The target is a Maf-like protein from flowering plants (Mesangiospermae).

Target sequence: MESNHPHFKLILGSSSIARRKILTDMGYQFTLMSADIDEKSIRKEKPEELVLALAEAKADAIVSKLQISECEDEEQPRVLIASDTAEAIMQRIPDGENIEEDKSTLLITCDQVVVYEDAVREKPSSVEEAREYIRGYSKGHTATVSSVAVTNLKTGVRKGGVDRVEIYFNEIPEETIEKLIEEGMVLKVAGALLIEHPLILPCVKEVVGTTDSVMGLPKELTEKLIKEVLAST

Starting minibinder sequence: MEFEKLSKEEALEIIAEYLEKYGLEEYLEELESEENRETEVSYDEEDGLYQLYKETDDGYIRFFYISEDGEVSVNFIKKNQ

Predicted structure:
């Protein structure tokens, strides 16, 4: 498949299979790279600021990882430049005449939180808290707040944005809540929220936003940021 | 690295037990489908979940998630959304 975008290469900075699938469905070819960050050290009062800060921290960590890799390559014997990107990079240390300099590499990083009544909801700490969370959604609403940051690794330009989806529910029967708790996965996810779970999905009244955003990669925002990063100097 | 802690065969057994327990046996054949192009188990370090997906003939993608403790969830995502 001739899959290169003619004007850039793409790295997805996430291990999420859903985000990978979404980006593939958008028609992109990309490589994967992730890096650990200390999410607990990043604190913001507003969910939108938090998720953006987290996406940017992931981008910073991946950029650092790439810079360390380049340093180690410089200490190695000369490496060929061919279809193998690592070897090609090492042989093209001199600036200015490398085909790879004509093509930006863009890094996409993301984060997402569940928000209820303006507060971030992390994994429930107990069965009782999970029950309380899910009861709150019954005849109510919650939101996902997702961030995308796109970094041009050639120019250093970074653009970010946030996408919020409101999810409204009909009644979630108490028996449904207890089945979800017995199943156990709601204890392992932020906000005890499994919107597309077969037991929850029939209770969803309305989604104000897109499914791709709920799944973790807002398509329209991502396309917008890619265009903005490529248009900037 | 982390997504290699659970073999595909182990993950499928765990999912099969979940489907039987919750009366979702109709999806066992989807799980075993030869048309599945993405059957590798991966690990999502952000959420702490093993994950895989299966595309189905009914226009949906089934995402399966397995926690480190063996809890399972399935999400039904409509294609082309």
């Amino acid at each position: 498949m001739e899959s290169n975008h003619p004007h850039f290469k793409l790295i997805l900075g996430s291990s999420s299979i859903a985000r990978r699938k979404i980006l593939t469905d958008m028609g992109y070819q990309f490589t994967l790279m992730s890096a650990d960050i200390d999410e607990k050290s990043i604190r913001k009062e507003k969910p939108e600021e938090l998720v953006l800060a987290l996406a940017e921290a992931k981008a910073d960590a991946i950029v650092s990882k790439l810079q360390i890799s380049e340093c180690e390559d410089e200490e190695q014997p000369r490496v060929l430049i061919a279809s193998d990107t690592a070897e090609a990079i090492m042989q093209r240390i001199p600036d200015g005449e490398n085909i790879e300099e004509d093509k930006s590499t863009l890094l996409i990083t993301c984060d997402q939180v569940v928000v209820y009544e303006d507060a971030v909801r992390e994994k429930p700490s107990s069965v009782e808290e999970a029950r309380e969370y899910i009861r709150g959604y019954s005849k109510g609403h919650t939101a996902t707040v997702s961030s995308v940051a796109v970094t041009n690794l050639k120019t250093g330009v970074r653009k970010g944005g946030v996408d919020r989806v409101e999810i409204y529910f009909n009644e979630i029967p108490e028996e449904t809540i207890e089945k979800l708790i017995e199943e156990g996965m709601v204890l392992k996810v932020a906000g005890a929220l499994l919107i597309e779970h077969p037991l929850i999905l029939p209770c969803v009244k309305e989604v104000v936003g897109t499914t791709d955003s709920v799944m973790g990669l807002p398509k329209e925002l991502t396309e917008k940021l890619i265009k903005e990063v490529l248009a900037s100097t | 690295m982390e997504f290699e802690k659970l073999s595909k065969e182990e993950a499928l057994e765990i999912i099969a037990e979940y489907l039987e327990k919750y009366g979702l046996e109709e999806y066992l054949e989807e799980l075993e489908s030869e048309e599945n192009r993405e059957t590798e188990v991966s690990y999502d370090e952000e959420d702490g979940l093993y994950q895989l997906y299966k595309e189905t003939d009914d226009g949906y993608i089934r995402f399966f998630y397995i926690s480190e403790d063996g809890e399972v969830s399935v999400n039904f995502i409509k294609k082309n959304q």

Every structure and outcome here is a computed prediction, and none has been confirmed by experiment.

## Step 1: Ile77→Arg

Is the Ile77→Arg variant predicted to bind more tightly or more loosely than the starting design, our first incumbent? More loosely. Ile77, on the binder's fourth strand, rests against the target's Glu196 and Met215. Arginine might seem a natural partner for that glutamate, but the variant has no reliable placement on the target. A long, charged side chain probably makes a poor cover for the nonpolar methionine.

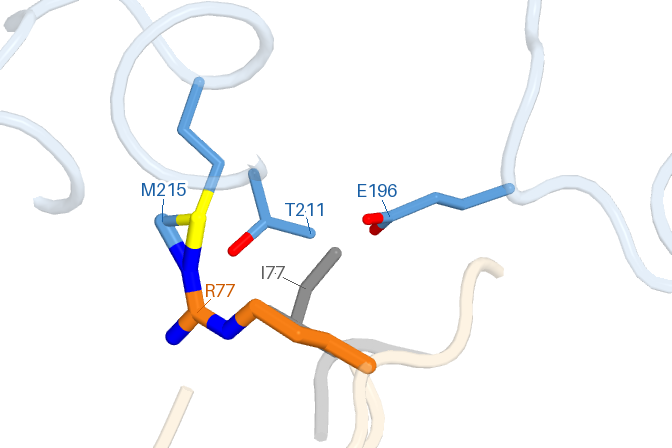
Ile77→Arg beside Glu196, Thr211 and Met215, with the old side chain gray, the new one orange and target residues blue. Here and below, any dashes link polar atoms that lie close in one sampled model; the description keeps to bonds found in a majority of the models.

## Step 2: Asp44→Glu

Would you expect Asp44→Glu to enhance affinity, reduce it or be neutral? It is predicted to reduce it. Asp44, on the binder's first strand, hydrogen-bonds to the target's Ser15 and lies against Ser15 and Ser16. Glutamate keeps the charge, yet the binding arrangement becomes uncertain. Its extra methylene may carry the carboxylate past the serine, since hydrogen bonds depend on distance and angle.

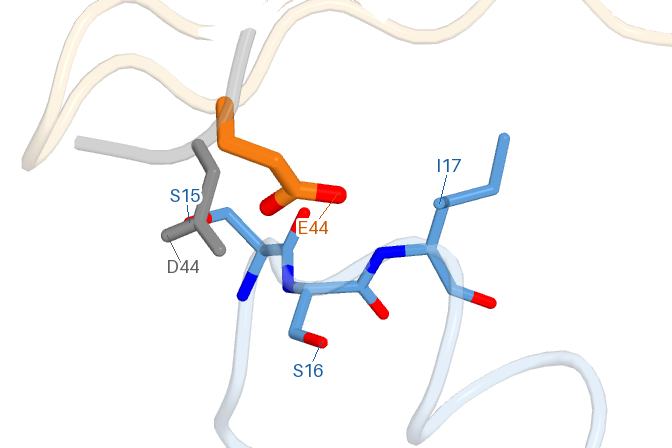
Asp44→Glu, laid onto the earlier design's pose, near the target's Ser15, Ser16 and Ile17.

## Step 3: Tyr53→Glu

What does Tyr53→Glu do to predicted affinity? It lowers it. From the binder's second strand, the tyrosine leans on Ile17 and Lys21 in a target helix. Glutamate could in principle pair with the lysine, but no convincing complex emerges. The likely loss is the ring's broad surface, which suits both isoleucine and the hydrocarbon stem of lysine.

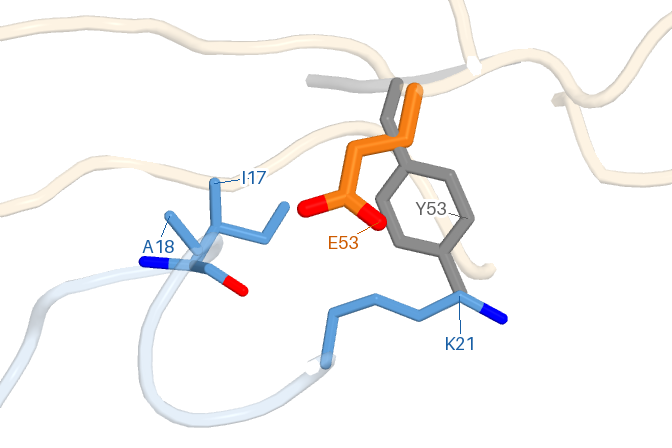
Tyr53→Glu, laid onto the earlier design's pose, near the target's Ile17, Ala18 and Lys21.

## Step 4: Glu71→Asn

Does Glu71→Asn make the modelled binding tighter or looser than the incumbent's? Tighter. On the binder's fourth strand, Glu71 touches the target's Gly184, whereas asparagine touches Met185 as well. Removing a negative charge near the target's Glu183 may matter more than the added contact. This variant becomes the incumbent.

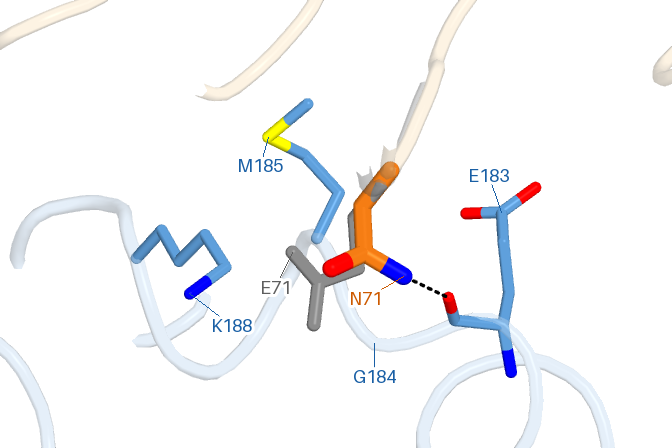
Glu71→Asn beside the target's Glu183, Gly184, Met185 and Lys188.

## Step 5: Val72→Ile

How would you categorise the computed effect of Val72→Ile on affinity? Strongly reducing. Val72, next along the binder's strand, only grazes the target's Glu183 and Met185, yet with isoleucine there is no dependable docked structure. Such faint contacts do not explain so large an effect, though the added bulk might disturb the binder's own packing.

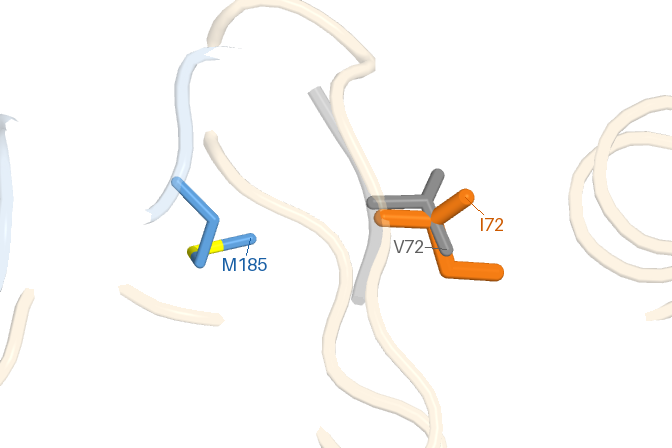
Val72→Ile near the target's Met185.

## Step 6: Ser73→Trp

What happens to predicted affinity with Ser73→Trp? It falls sharply. The binder's small Ser73, also on the fourth strand, sits against the target's Met185. Tryptophan offers far more nonpolar surface to a methionine, but the variant cannot be placed with any certainty. Presumably the ring finds no room and holds the strand away from the target.

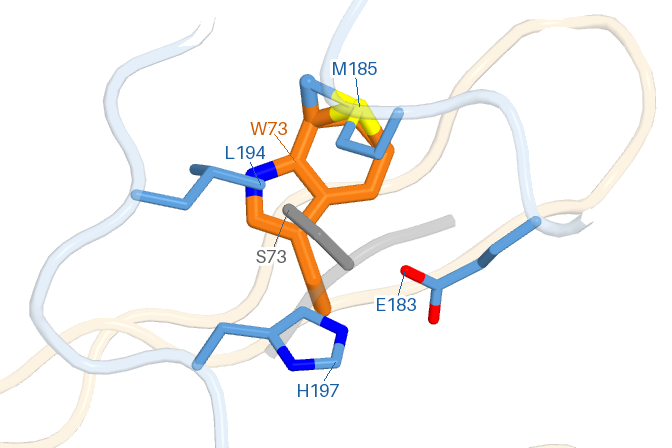
Ser73→Trp among the target's Glu183, Met185, Leu194 and His197.

## Step 7: Tyr43→Phe/Glu46→Ala/Phe63→Leu

Should Tyr43→Phe/Glu46→Ala/Phe63→Leu bind more tightly or more loosely than the incumbent? Much more loosely, by prediction, and with no trustworthy arrangement of the partners. The binder's Tyr43, on the first strand, has no lasting target contact. Its loop residue Glu46 forms a salt bridge with the target's Lys58, despite lying near the target's like-charged Glu39. Its third-strand Phe63 nestles among the target's Ile17, Ala18, Lys21 and Met215. Losing the salt bridge or shrinking the nonpolar side chain could each be costly, but the substitutions cannot be judged separately.

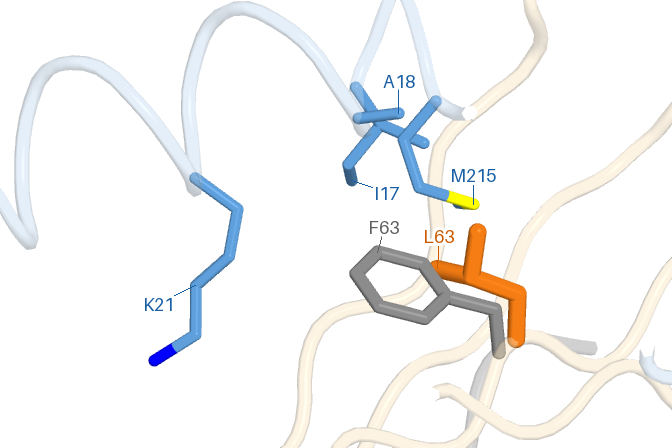
Phe63→Leu among the target's Ile17, Ala18, Lys21 and Met215.

## Step 8: Phe76→His

Is Phe76→His computed to be affinity-enhancing, affinity-reducing or neutral? Strongly enhancing. In the incumbent, this fourth-strand phenylalanine touches the target's Leu201. Histidine instead settles against the target's Glu196 and hydrogen-bonds to it through both backbone and side chain. A smaller ring that can donate a hydrogen bond seems to suit this acidic loop and may help anchor the strand. His76 joins Asn71 in the new incumbent.

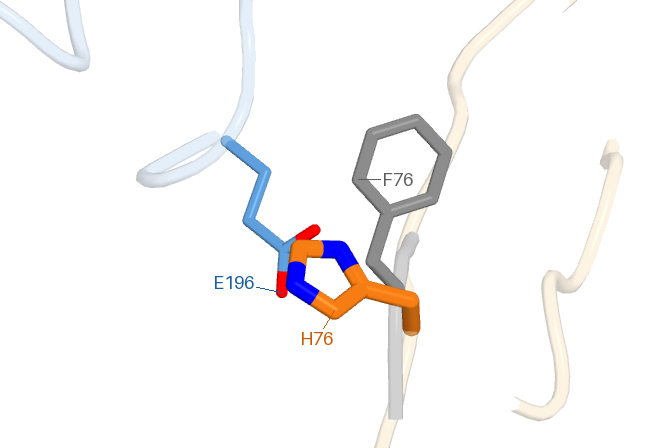
Phe76→His beside the target's Glu196, with the old binder laid onto the new pose.

## Step 9: Asn75→Asp

Which way does Asn75→Asp move predicted affinity? Down. Asn75, on the binder's fourth strand, lies against the target's Met215. Aspartate keeps that contact but brings a negative charge close to the target's Glu196, and the backbone hydrogen bond from the binder's His76 to that residue disappears. The binder's Asn80 gains a hydrogen bond to the backbone of the target's Asp25, evidently too little compensation. Since asparagine and aspartate are nearly the same shape, charge repulsion is the likely cause.

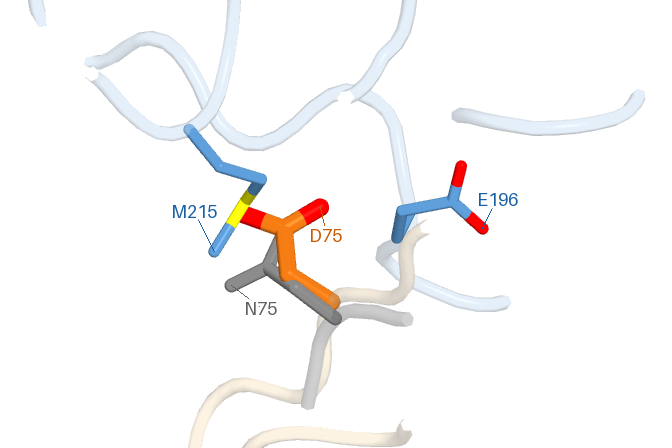
Asn75→Asp near the target's Glu196 and Met215.

## Step 10: Tyr22→Asn/Gln51→Glu/Asn75→Glu

Is the modelled grip of Tyr22→Asn/Gln51→Glu/Asn75→Glu tighter or looser than the incumbent's? Looser. Tyr22, in the binder's first helix, hydrogen-bonds to the target's Glu183 and covers His197, Pro198 and Leu199, while the shorter asparagine makes no lasting contact. On the binder's second strand, Glu51 keeps glutamine's hydrogen bond to the backbone of the target's Ile17 but loses the one to Ser15.

The binder's Glu75 leaves the target's Met215 for Leu194 and Glu196, bonding to the backbone of Ile195 and Glu196, while the binder's His76 loses its hydrogen bonds to Glu196. This echoes the previous step, though any of the three substitutions could contribute.

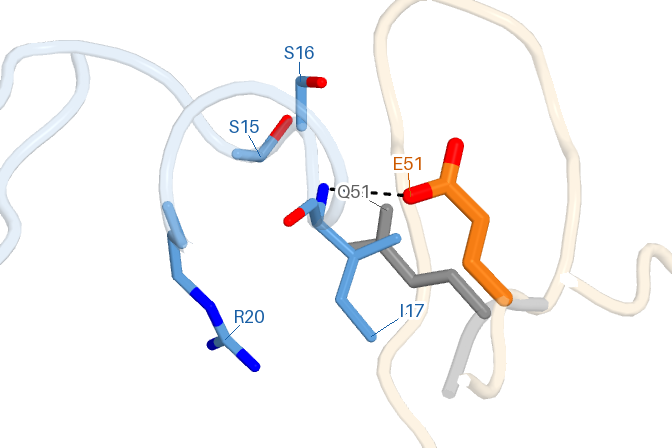
Gln51→Glu near the target's Ser15, Ser16, Ile17 and Arg20.

## Step 11: Asn71→Tyr

Where would you place Asn71→Tyr: enhancing, reducing or neutral? It is predicted to be about neutral. The binder's asparagine touches the target's Gly184 and Met185, and tyrosine extends this to Glu183 and Lys188. Elsewhere, the binder's Asn80 gains contacts while its Thr39 and Glu55 lose some. That two such different uncharged residues perform alike supports the idea that shedding glutamate's charge is what helps here. The incumbent keeps Asn71.

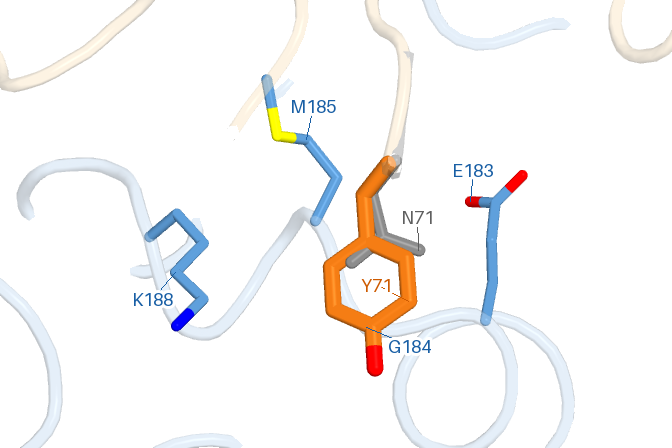
Asn71→Tyr beside the target's Glu183, Gly184, Met185 and Lys188.

## Step 12: Leu24→Tyr/Ser42→Gly/Asn80→Glu

What does Leu24→Tyr/Ser42→Gly/Asn80→Glu do to computed affinity? It raises it, and the binder shifts on the target. In a binder loop, Leu24 touches the target's Pro198, whereas tyrosine lies against Glu183 and donates a hydrogen bond to it. First-strand position 42 only brushes the target's Ile17 as either serine or glycine, and loop position 80 gives up its contact with the target's Lys219.

The binder's Tyr18 also gains a hydrogen bond to Glu183, while its Tyr22 switches from bonding with that residue to the backbone of the target's Glu182. This cluster of tyrosines around an acidic patch is a plausible source of the gain, but no substitution is tested alone. All three pass into the incumbent.

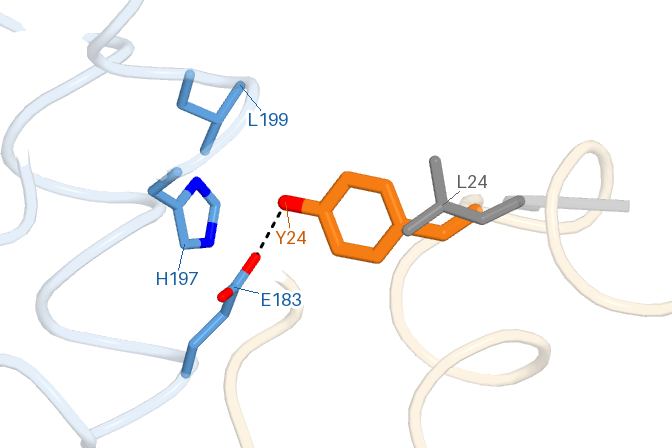
Leu24→Tyr near the target's Glu183, His197 and Leu199, with the old binder laid onto the new pose.

## Step 13: Glu40→Asp

Is Glu40→Asp expected to bind more tightly or more loosely than the incumbent? Neither; it is predicted to bind about as well. In this binder loop, glutamate has no persistent target contact and aspartate merely skims the target's Ile17. Some contacts reshuffle elsewhere, but shortening a peripheral side chain while keeping its charge appears to matter little. Glu40 stays.

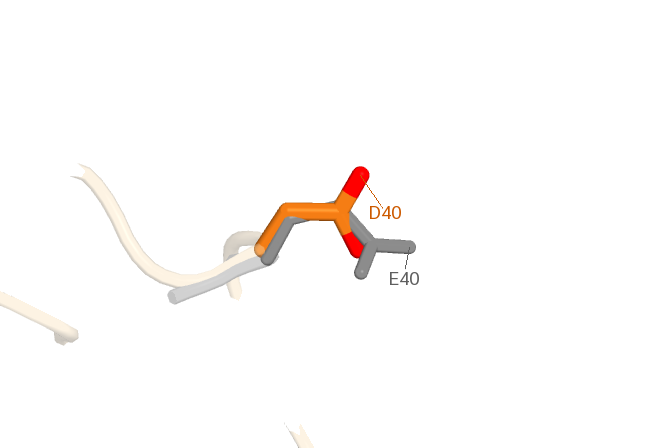
Glu40→Asp, with no target residue close enough to be drawn.

## Step 14: Tyr43→Asn/Phe63→Tyr/Ile66→Thr

Does Tyr43→Asn/Phe63→Tyr/Ile66→Thr count as enhancing, reducing or neutral for predicted affinity? Strongly reducing, with no credible bound structure. The binder's Tyr43 only grazes the target's Ser15 and Ile17, and its third-strand Ile66 scarcely reaches Met185, while its Phe63 now presses against the target's Glu196 and Met215. Every substitution here adds polarity. A hydroxyl at position 63 may be hard to bury, or the other changes may weaken the binder's sheet; this step cannot tell these apart.

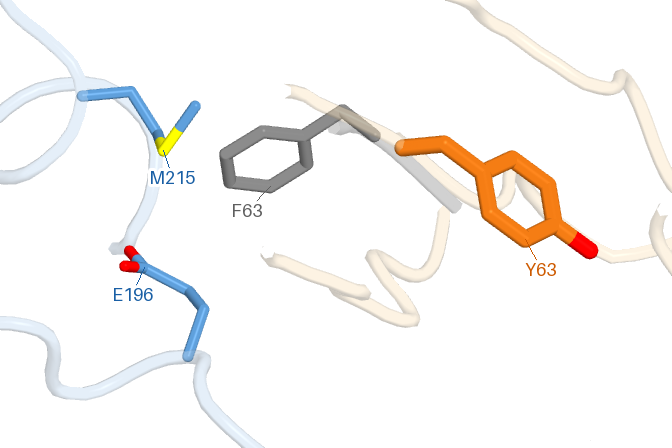
Phe63→Tyr, laid onto the earlier design's pose, near the target's Glu196 and Met215.

## Step 15: Ile77→Met

How does predicted affinity respond to Ile77→Met? It is essentially unchanged. The binder's isoleucine sits against the target's Thr211 and Met215, while methionine makes only light contact with Lys21, Glu196 and Met215. Set beside the earlier arginine result, this suggests that the position tolerates different nonpolar shapes better than a positive charge. The incumbent keeps Ile77.

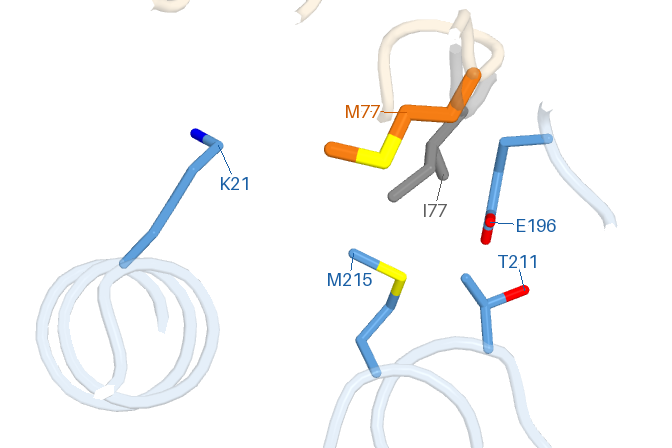
Ile77→Met near the target's Lys21, Glu196, Thr211 and Met215.

## What the target wants

The best design overall is the incumbent from step 12, carrying Leu24→Tyr/Ser42→Gly/Glu71→Asn/Phe76→His/Asn80→Glu. It is predicted to bind far better than the starting design, with a confidently modelled interface.

Final sequence: MEFEKLSKEEALEIIAEYLEKYGYEEYLEELESEENRETEVGYDEEDGLYQLYKETDDGYIRFFYISEDGNVSVNHIKKEQ

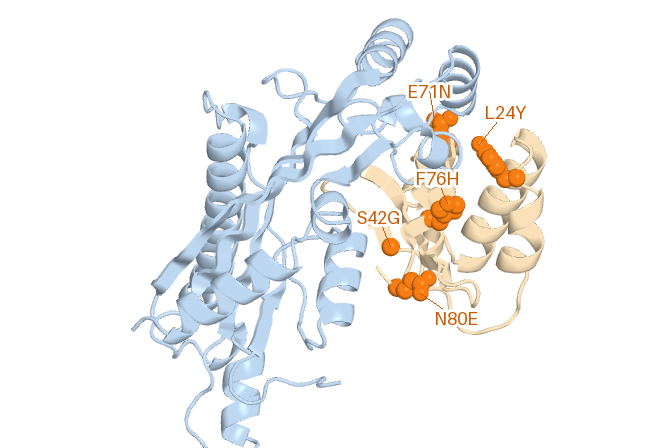
The whole final complex, with the target pale blue, the binder pale orange and side chains that differ from the start as orange spheres.

The predictions favor a binder whose fourth strand fits closely along the target's Met185 and its loop around Glu196. That means an uncharged residue at 71, compact Val72 and Ser73, neutral Asn75 and a nonpolar residue at 77. Histidine at 76 gives the largest single gain, and in the final model it pairs backbone to backbone with the target's Glu196 and rests on Pro198.

Around this strand, the models favor aromatic cover, with the binder's Tyr53 over the target's Ile17 and Lys21 and its Phe63 against Met215. The binder's Tyr18, Tyr22 and Tyr24 offer hydrogen bonds to the target's Glu182 and Glu183, and its short Asp44 meets Ser15. Its other acids find positive partners on the target: Glu46 with Arg19 and Lys58, Glu55 with Lys21, and Asp69 with Lys188. Of these, only Glu46 is ever substituted, and never alone.

The predictions disfavor added bulk at binder positions 72 and 73, a longer acid at 44, negative charge at 53, 71 or 75, and arginine at 77. A nearby opposite charge on the target is not, in these models, reason enough to give up a well-fitted nonpolar contact.